Mutating a nanobody against a bacterial glutaredoxin family protein

The target is a bacterial glutaredoxin family protein with this sequence: MTEVASPARKERRPRKTKKQPRVLMFSTPSCSFCTKAKRYFRQKGVRFRDIDVSRDQAAARDMQRRTGQMGVPVIDIGGRIIVGFDQSKIDQLLGL

The starting nanobody is: EVQLVESGGGLVQPGGSLRLSCAASGFTFSFYDMAWFRQAPGKEREFVAESWFDGSTDYGASVVGRFTMSRDDSKNTVYLQMNSLRAEDTAVYYCAAYWTSIDGISEYYWGQGTLVTVSS

Backbone model:
């Protein structure tokens, strides 16, 4: 019998739907390149999560831990990290 | 350590309502898609609802219009409001957290489930 309160069971599987990869944008309200990147994503119909690192300290620390960066924007496309608004690399990863 | 704890299941009559909760911990909640699945005895696990990382929601055809999924990032919790319940909604309901990589592989974490029984 499996113990009660066990950690969540992990499973990896291919996703057969046409679901977009996860897109996270780490930003601040005062960041002009973040604003340009968000506008670009909206214009291209890219679904993304905007994470305001000035208001979310846990997210800021996670960004710093994973990327070594303290500055924004940092864009995570399905696990691939892009530092800054590098439009050509974004287009390549998302097939734009 | 990732944990997903469902609650709110129980016995309800046809036409009734229940609200399920799933409390999450051990990961950065706002980075993940969240979903509900269910499994009735002798059947394969069925997609019920999902909330994408951007906050948008999708529903399975058998529940659309009757179930509503929501998430509260401040409480690391997702909810499933189930209205107009039917006998065929009887199942163990599972909370899931996942994300999809650039290579199209999803890493799922599953809760233990909460039983919903709809009986007349």
């Amino acid at each position: 019998m499996t113990e009660v309160a066990s950690p969540a069971r992990k499973e990896r599987r291919p996703r057969k739907t046409k679901k977009q990869p996860r897109v996270l944008m780490f930003s601040t309200p005062s960041c002009s390149f973040c604003t340009k990147a968000k506008r670009y994503f909206r214009q291209k119909g890219v679904r993304f999560r905007d994470i305001d690192v000035s208001r979310d300290q846990a997210a800021a620390r996670d960004m710093q831990r994973r990327t070594g960066q303290m500055g924004v924007p940092v864009i995570d496309i399905g696990g691939r990290i892009i530092v800054g608004f590098d439009q050509s690399k974004i287009d390549q990863l998302l097939g734009l | 350590e990732v944990q997903l704890v469902e609650s709110g299941g129980g016995l309800v009559q046809p036409g009734g309502s229940l609200r399920l909760s799933c409390a999450a911990s051990g990961f950065t909640f706002s980075f993940y898609d969240m979903a509900w699945f269910r499994q009735a005895p002798g059947k394969e696990r069925e997609f019920v609802a999902e909330s994408w990382f951007d906050g948008s929601t999708d529903y399975g055809a058998s529940v659309v219009g009757r179930f509503t999924m929501s998430r509260d990032d401040s409480k690391n919790t997702v909810y499933l409001q189930m209205n107009s319940l039917r006998a065929e909604d009887t199942a163990v309901y599972y909370c899931a957290a996942y994300w999809t990589s650039i290579d199209g592989i999803s890493e799922y974490y599953w809760g233990q489930g909460t039983l919903v029984t709809v009986s007349s």

All structures and outcomes here are computational predictions, and none comes from an assay. Residues are numbered sequentially along each chain, without an antibody numbering scheme.

The starting design meets both the target's folded body and its basic N-terminal tail. In CDR1, Phe31 rests on a largely hydrophobic target patch around Leu24, Phe26 and Ile51. In CDR2, Phe53 lies against target Pro21 to Val23, Arg47 and Phe48. CDR3 places Trp99 and Ile102 by the target's Gly78 loop, then runs along the tail, pairing backbone with backbone.

Each variant is made from the best design so far, the incumbent, and compared with it. Mutations always refer to the nanobody.

Variant 1. F31M in CDR1 and W99Q in CDR3 greatly reduce predicted binding. Met31 keeps much of the phenylalanine's packing but loses target Ile51 and the backbone hydrogen bond to Arg22. Gln99 hydrogen bonds to target Arg22 but leaves Gly78 and Gly79, which the tryptophan covered. Flexible side chains may fill these sites less well than rings, though either mutation could be responsible.

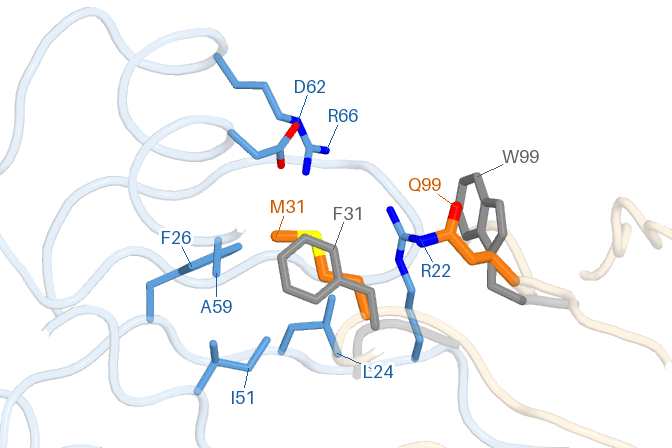
F31M and W99Q near target Arg22, Leu24, Phe26 and Ile51, with old side chains in gray, new ones in orange and target residues in blue. In every panel, a dashed line is a polar contact in that particular model; some don't hold up in repeat predictions, and the text doesn't count them.

Variant 2. With W52T in CDR2 and S106D in CDR3, predicted binding is improved. Thr52 trades the tryptophan's packing on target Lys19, Gln20 and Arg47 for a hydrogen bond to Arg47. Asp106 keeps the backbone pairing with target Arg13 and now packs on Arg15. An acid plausibly suits this basic stretch, but the mutations cannot be credited separately. Although the binder's Asp33 and Tyr98 let go of target Lys19, this variant becomes the incumbent, carrying both mutations forward.

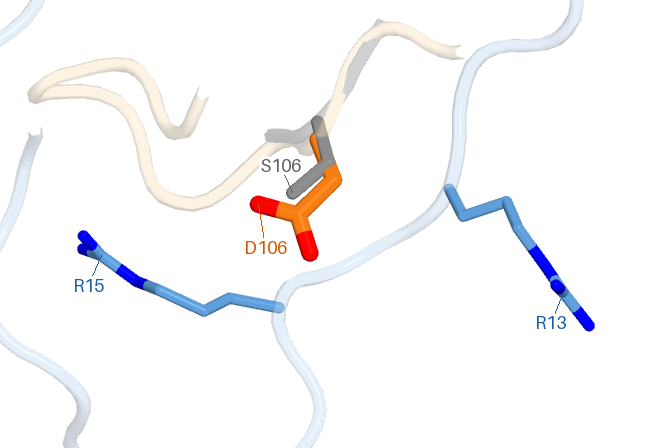
S106D beside target Arg13 and Arg15.

Variant 3. F53A in CDR2, paired with D106L in CDR3, leaves predicted binding greatly reduced. No reliable pose emerges, so only the old contacts offer clues. Alanine removes the ring that lay on target Arg22, Val23, Arg47 and Phe48, while leucine replaces the acid beside Arg15. Either loss could matter.

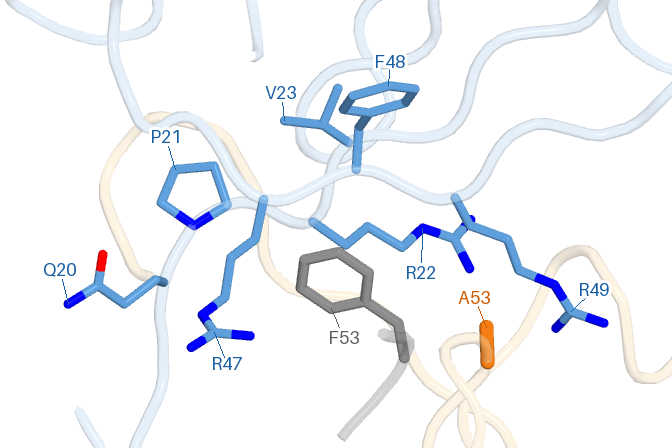
F53A with target Pro21, Arg22, Val23, Arg47 and Phe48.

Variant 4. The CDR3 mutations I102T and Y109G reduce predicted binding. The smaller, polar Thr102 keeps its backbone bond to target Gly78 and reaches Ile77, but gives up Pro21 and Leu93. Gly109 only grazes target Ala8 and Lys10, where the tyrosine packed. Both changes remove nonpolar surface, a likely cost, and backbone bonds to target Ala8 and Arg15 also go.

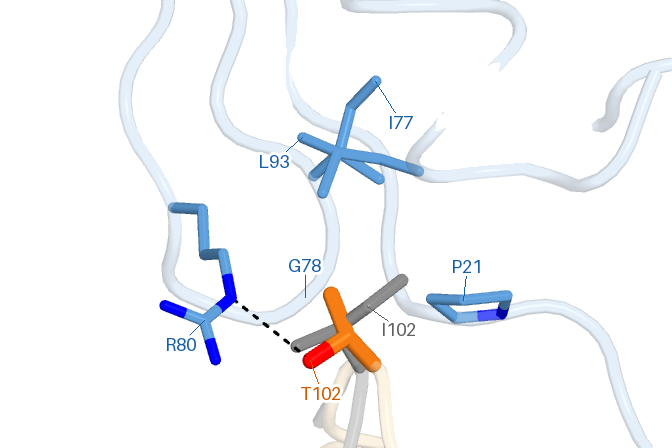
I102T among target Pro21, Ile77, Gly78, Arg80 and Leu93.

Variant 5. When F31Y in CDR1 joins W99E in CDR3, predicted binding is reduced. Tyr31 stays on the hydrophobic patch and adds a hydrogen bond to target Asp62, though its backbone bond to Arg22 is lost. Glu99 forms a salt bridge with target Arg22 but, like glutamine, abandons Gly78 and Gly79. The charge pair may be poor compensation for a broad ring lying on exposed backbone.

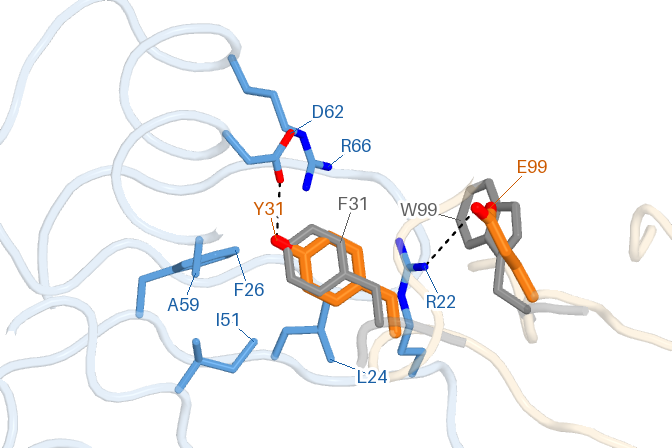
F31Y and W99E with target Arg22, Leu24, Phe26, Ile51 and Asp62.

Variant 6. I102P and Y108F, both in CDR3, bring a large reduction in predicted binding. Pro102 still packs on target Pro21 and Leu93, but loses Arg80 and the backbone hydrogen bond to Gly78. Proline has no amide hydrogen to donate and restricts the loop's shape, making it the likelier cause. Phe108 preserves the tyrosine's contacts with target Glu11 and Arg13, although a cost from the missing hydroxyl remains possible.

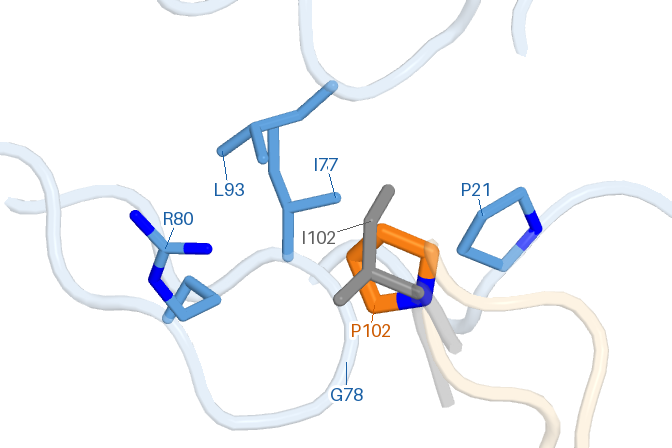
I102P with target Pro21, Ile77, Gly78, Arg80 and Leu93.

Variant 7. After Y108E and Y109F at the end of CDR3, predicted binding is sharply reduced. Glu108 packs on target Arg12, losing the tyrosine's backbone pairing with Glu11 and its packing on Glu11 and Arg13. Phe109 has no lasting contact, and framework Val2 and Leu4 lose their hold on target Ala8. The tail seems to slip out of place, so an acid is not automatically useful near basic residues.

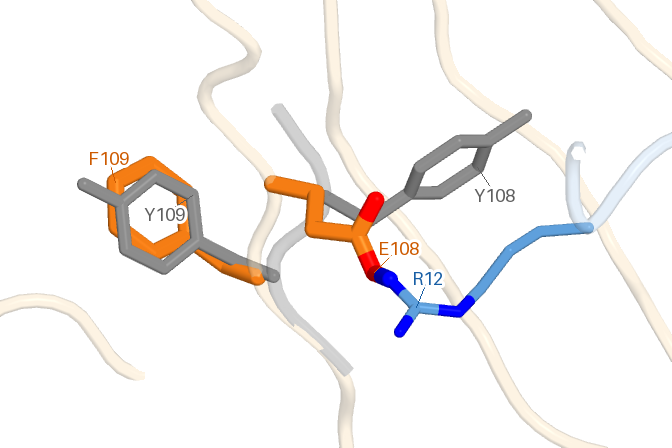
Y108E and Y109F near target Arg12, with the old binder overlaid on the new pose.

Variant 8. Combining W99A and S101Q in CDR3 reduces predicted binding by a wide margin. Ala99 still touches target Arg22 but no longer covers Gly78 and Gly79. Gln101, like the serine, only brushes the target. The missing indole is the more plausible cause, and a new salt bridge from binder Asp103 to target Arg12 does not rescue the variant.

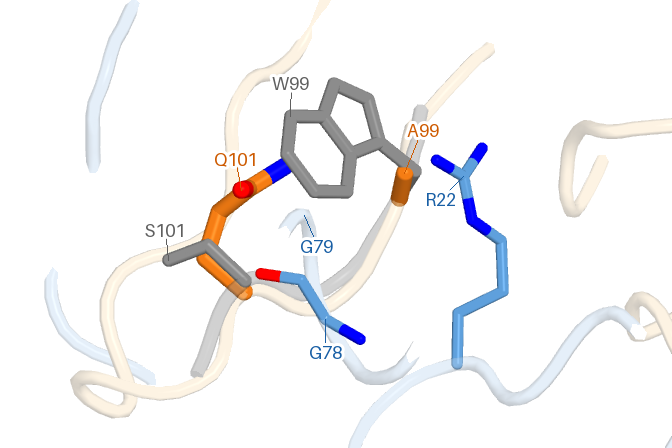
W99A and S101Q by target Arg22, Gly78 and Gly79.

Variant 9. S56A in CDR2 and I105P in CDR3 leave predicted binding essentially unchanged. Ser56 was only skimming target Arg47, Ile105 packed on Arg12, and neither replacement makes a stable contact. Binder Gly104 also loses its backbone bond to target Arg15. Both mutated side chains appear peripheral, and the incumbent stays.

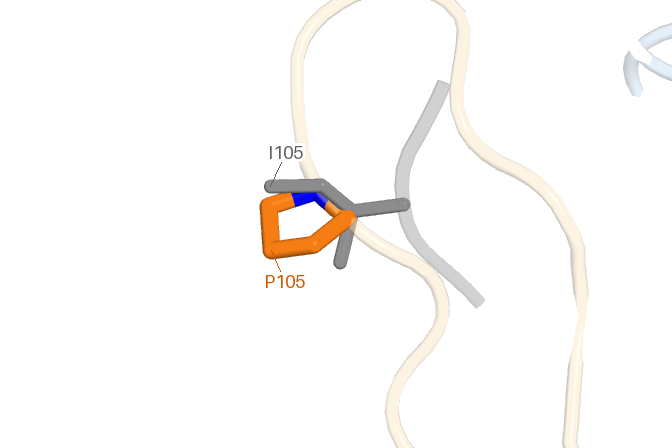
I105P, with the old binder overlaid on the new pose and no target residue close enough to draw.

Variant 10. With E50Y and F53N in CDR2, predicted binding is heavily reduced. The complex has no dependable pose. Tyrosine cannot reproduce Glu50's salt bridge with target Lys19, and the small, polar asparagine lacks Phe53's broad packing face. Both variants that replace Phe53 lose a clear pose, which suggests an anchoring role, though each carries another mutation.

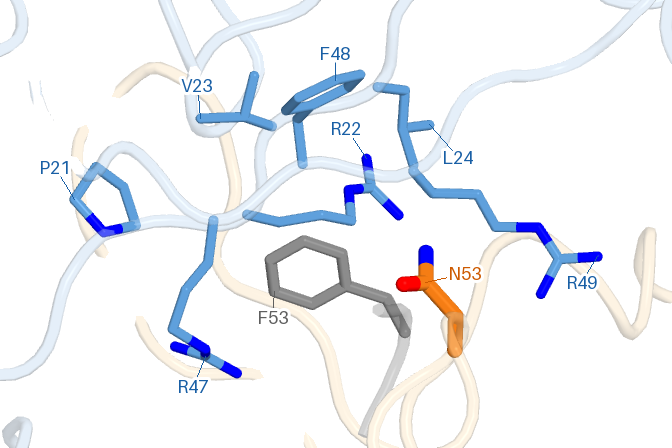
F53N near target Arg22, Val23, Arg47 and Phe48, with the variant overlaid on the earlier design's pose.

Variant 11. D54E and S56K in CDR2 make no appreciable difference to predicted binding. Glu54 keeps the aspartate's packing and salt bridge with target Arg47, so either acid seems able to reach. Lys56 finds no lasting partner, which may explain why a positive charge is tolerated near this basic surface. Neither mutation is kept.

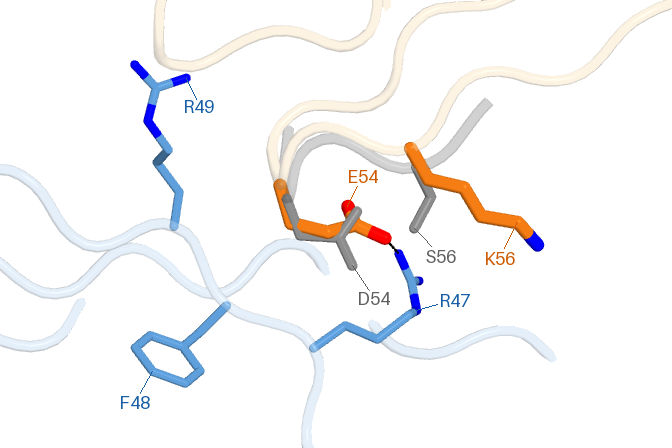
D54E and S56K beside target Arg47, Phe48 and Arg49.

Variant 12. The CDR3 pair S101H and D103A gives reduced predicted binding. His101 grazes target Arg15, Pro21 and Gly78 as the serine did, while Ala103 loses the aspartate's faint contact with Arg80. Binder Asp33 and Tyr98 even regain target Lys19. The contacts do not explain this result.

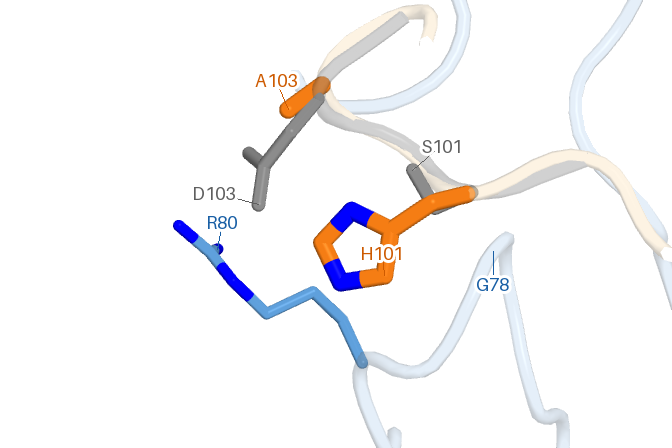
S101H and D103A near target Gly78 and Arg80.

Variant 13. F31E in CDR1 and E107R in CDR3 reduce predicted binding substantially. Glu31 gains a salt bridge with target Arg66, but loses Phe26 and Ile51 and puts its charge close to Asp62. Arg107 forfeits the glutamate's packing and salt bridge with target Arg12, and nearby backbone bonds to the tail disappear. Both charges look misplaced: an acid on a hydrophobic patch and a base beside a basic tail.

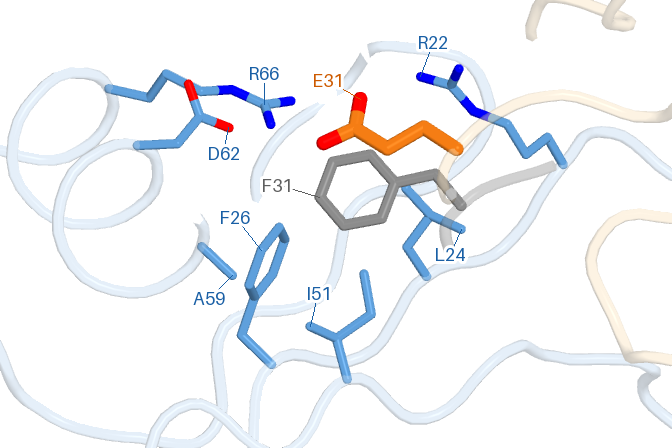
F31E among target Leu24, Phe26, Ile51, Asp62 and Arg66.

Variant 14. Under S101G and Y109W in CDR3, predicted binding is about the same. Gly101 remains at the edge of the interface, as the serine was. Trp109 packs on target Ala8 and Lys10 just as the tyrosine did, suggesting that another large aromatic can do this job. The incumbent is retained.

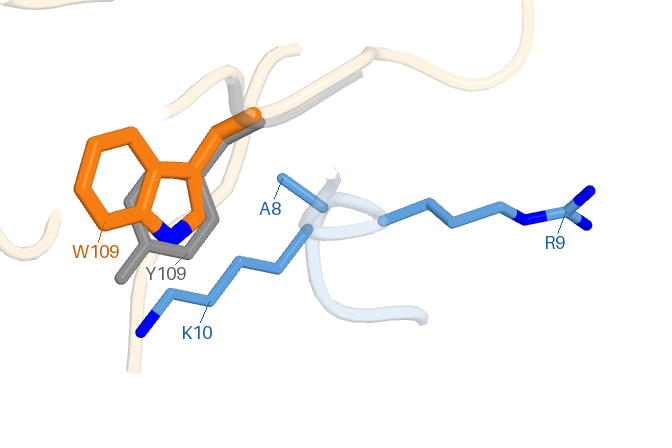
Y109W against target Ala8, Arg9 and Lys10.

Variant 15. F31Y in CDR1 with D103S in CDR3 improves predicted binding. Tyr31 loses target Ala59 but keeps the packing on Leu24, Phe26 and Ile51 and the backbone bond to Arg22, while adding a hydrogen bond to Asp62. Ser103 makes no stable contact, and binder Asp106 now forms a salt bridge with target Arg15. The tyrosine hydroxyl is a plausible source of the gain, which would point to W99E as the liability in variant 5, but F31Y is never tried alone. Both mutations pass into the new incumbent.

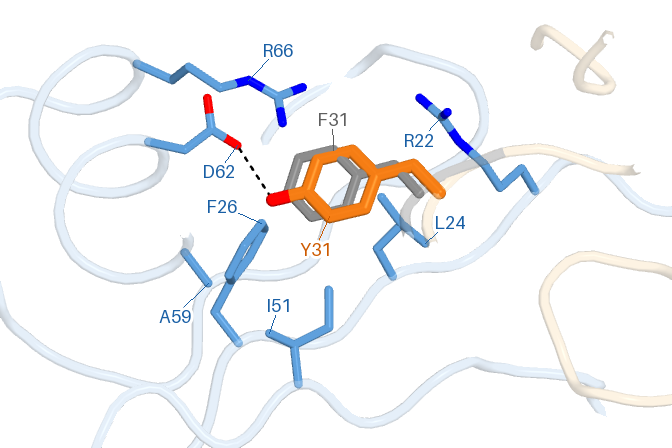
F31Y with target Arg22, Leu24, Phe26, Ile51 and Asp62.

Variant 16. Introducing I105L and Y108F into CDR3 results in reduced predicted binding. Leu105 packs on target Pro14, which the isoleucine only brushed. Phe108 keeps its backbone pairing with target Glu11 and packs on Glu11 and Arg13. Nearby, binder Thr100 leaves target Lys19, and a hydrogen bond to Arg15 shifts from Ser101 to Thr100. These small rearrangements offer no clear explanation.

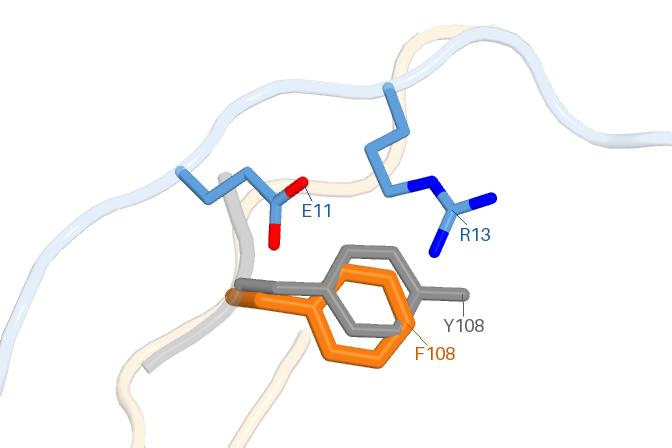
Y108F beside target Glu11 and Arg13.

Variant 17. S30D in CDR1 and Y109F in CDR3 leave predicted binding reduced. Asp30 keeps the serine's backbone bond to target Arg49 and adds a salt bridge there, but also approaches the like charge of target Asp56. Phe109 again fails to hold target Ala8 and Lys10. Since tyrosine and tryptophan both do, a polar group on the ring may help, although the charge repulsion could also account for the result.

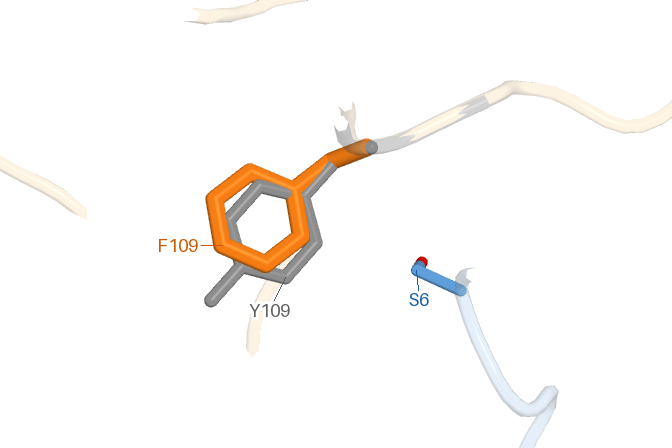
Y109F with target Ser6, the old binder overlaid on the new pose.

The best design overall is variant 15, which carries F31Y, W52T, D103S and S106D. Its predicted binding is greatly improved over the start, and its interface is modelled with confidence.

Its sequence is: EVQLVESGGGLVQPGGSLRLSCAASGFTFSYYDMAWFRQAPGKEREFVAESTFDGSTDYGASVVGRFTMSRDDSKNTVYLQMNSLRAEDTAVYYCAAYWTSISGIDEYYWGQGTLVTVSS

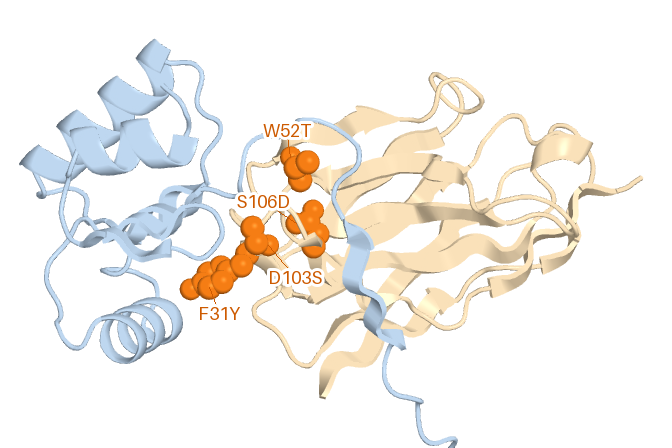
The final complex, with the target in pale blue, the binder in pale orange and side chains that differ from the start as orange spheres.

Because the mutations come in pairs, what this target wants at any single position is an inference. On its folded body, the predictions favor a ring at binder position 31, with tyrosine able to cover the hydrophobic patch and reach target Asp62. They also favor Phe53 against target Arg22, Val23, Arg47 and Phe48, Trp99 over target Gly78 and Gly79, and Ile102 between target Pro21 and Leu93 with its backbone free to hydrogen bond.

Along the tail, the predictions favor intact backbone pairing, tyrosine at binder position 108, and tyrosine or tryptophan at 109. Acids at 50, 54, 106 and 107 complement the target's lysines and arginines. Position 52 can do without a large ring, and positions 56, 101 and 105 accept some substitutions.

The predictions argue against trading the packing residues for small or charged ones, even when a salt bridge results. They also disfavor proline at binder position 102, arginine at 107, phenylalanine at 108 or 109, and new acids close to the target's own aspartates.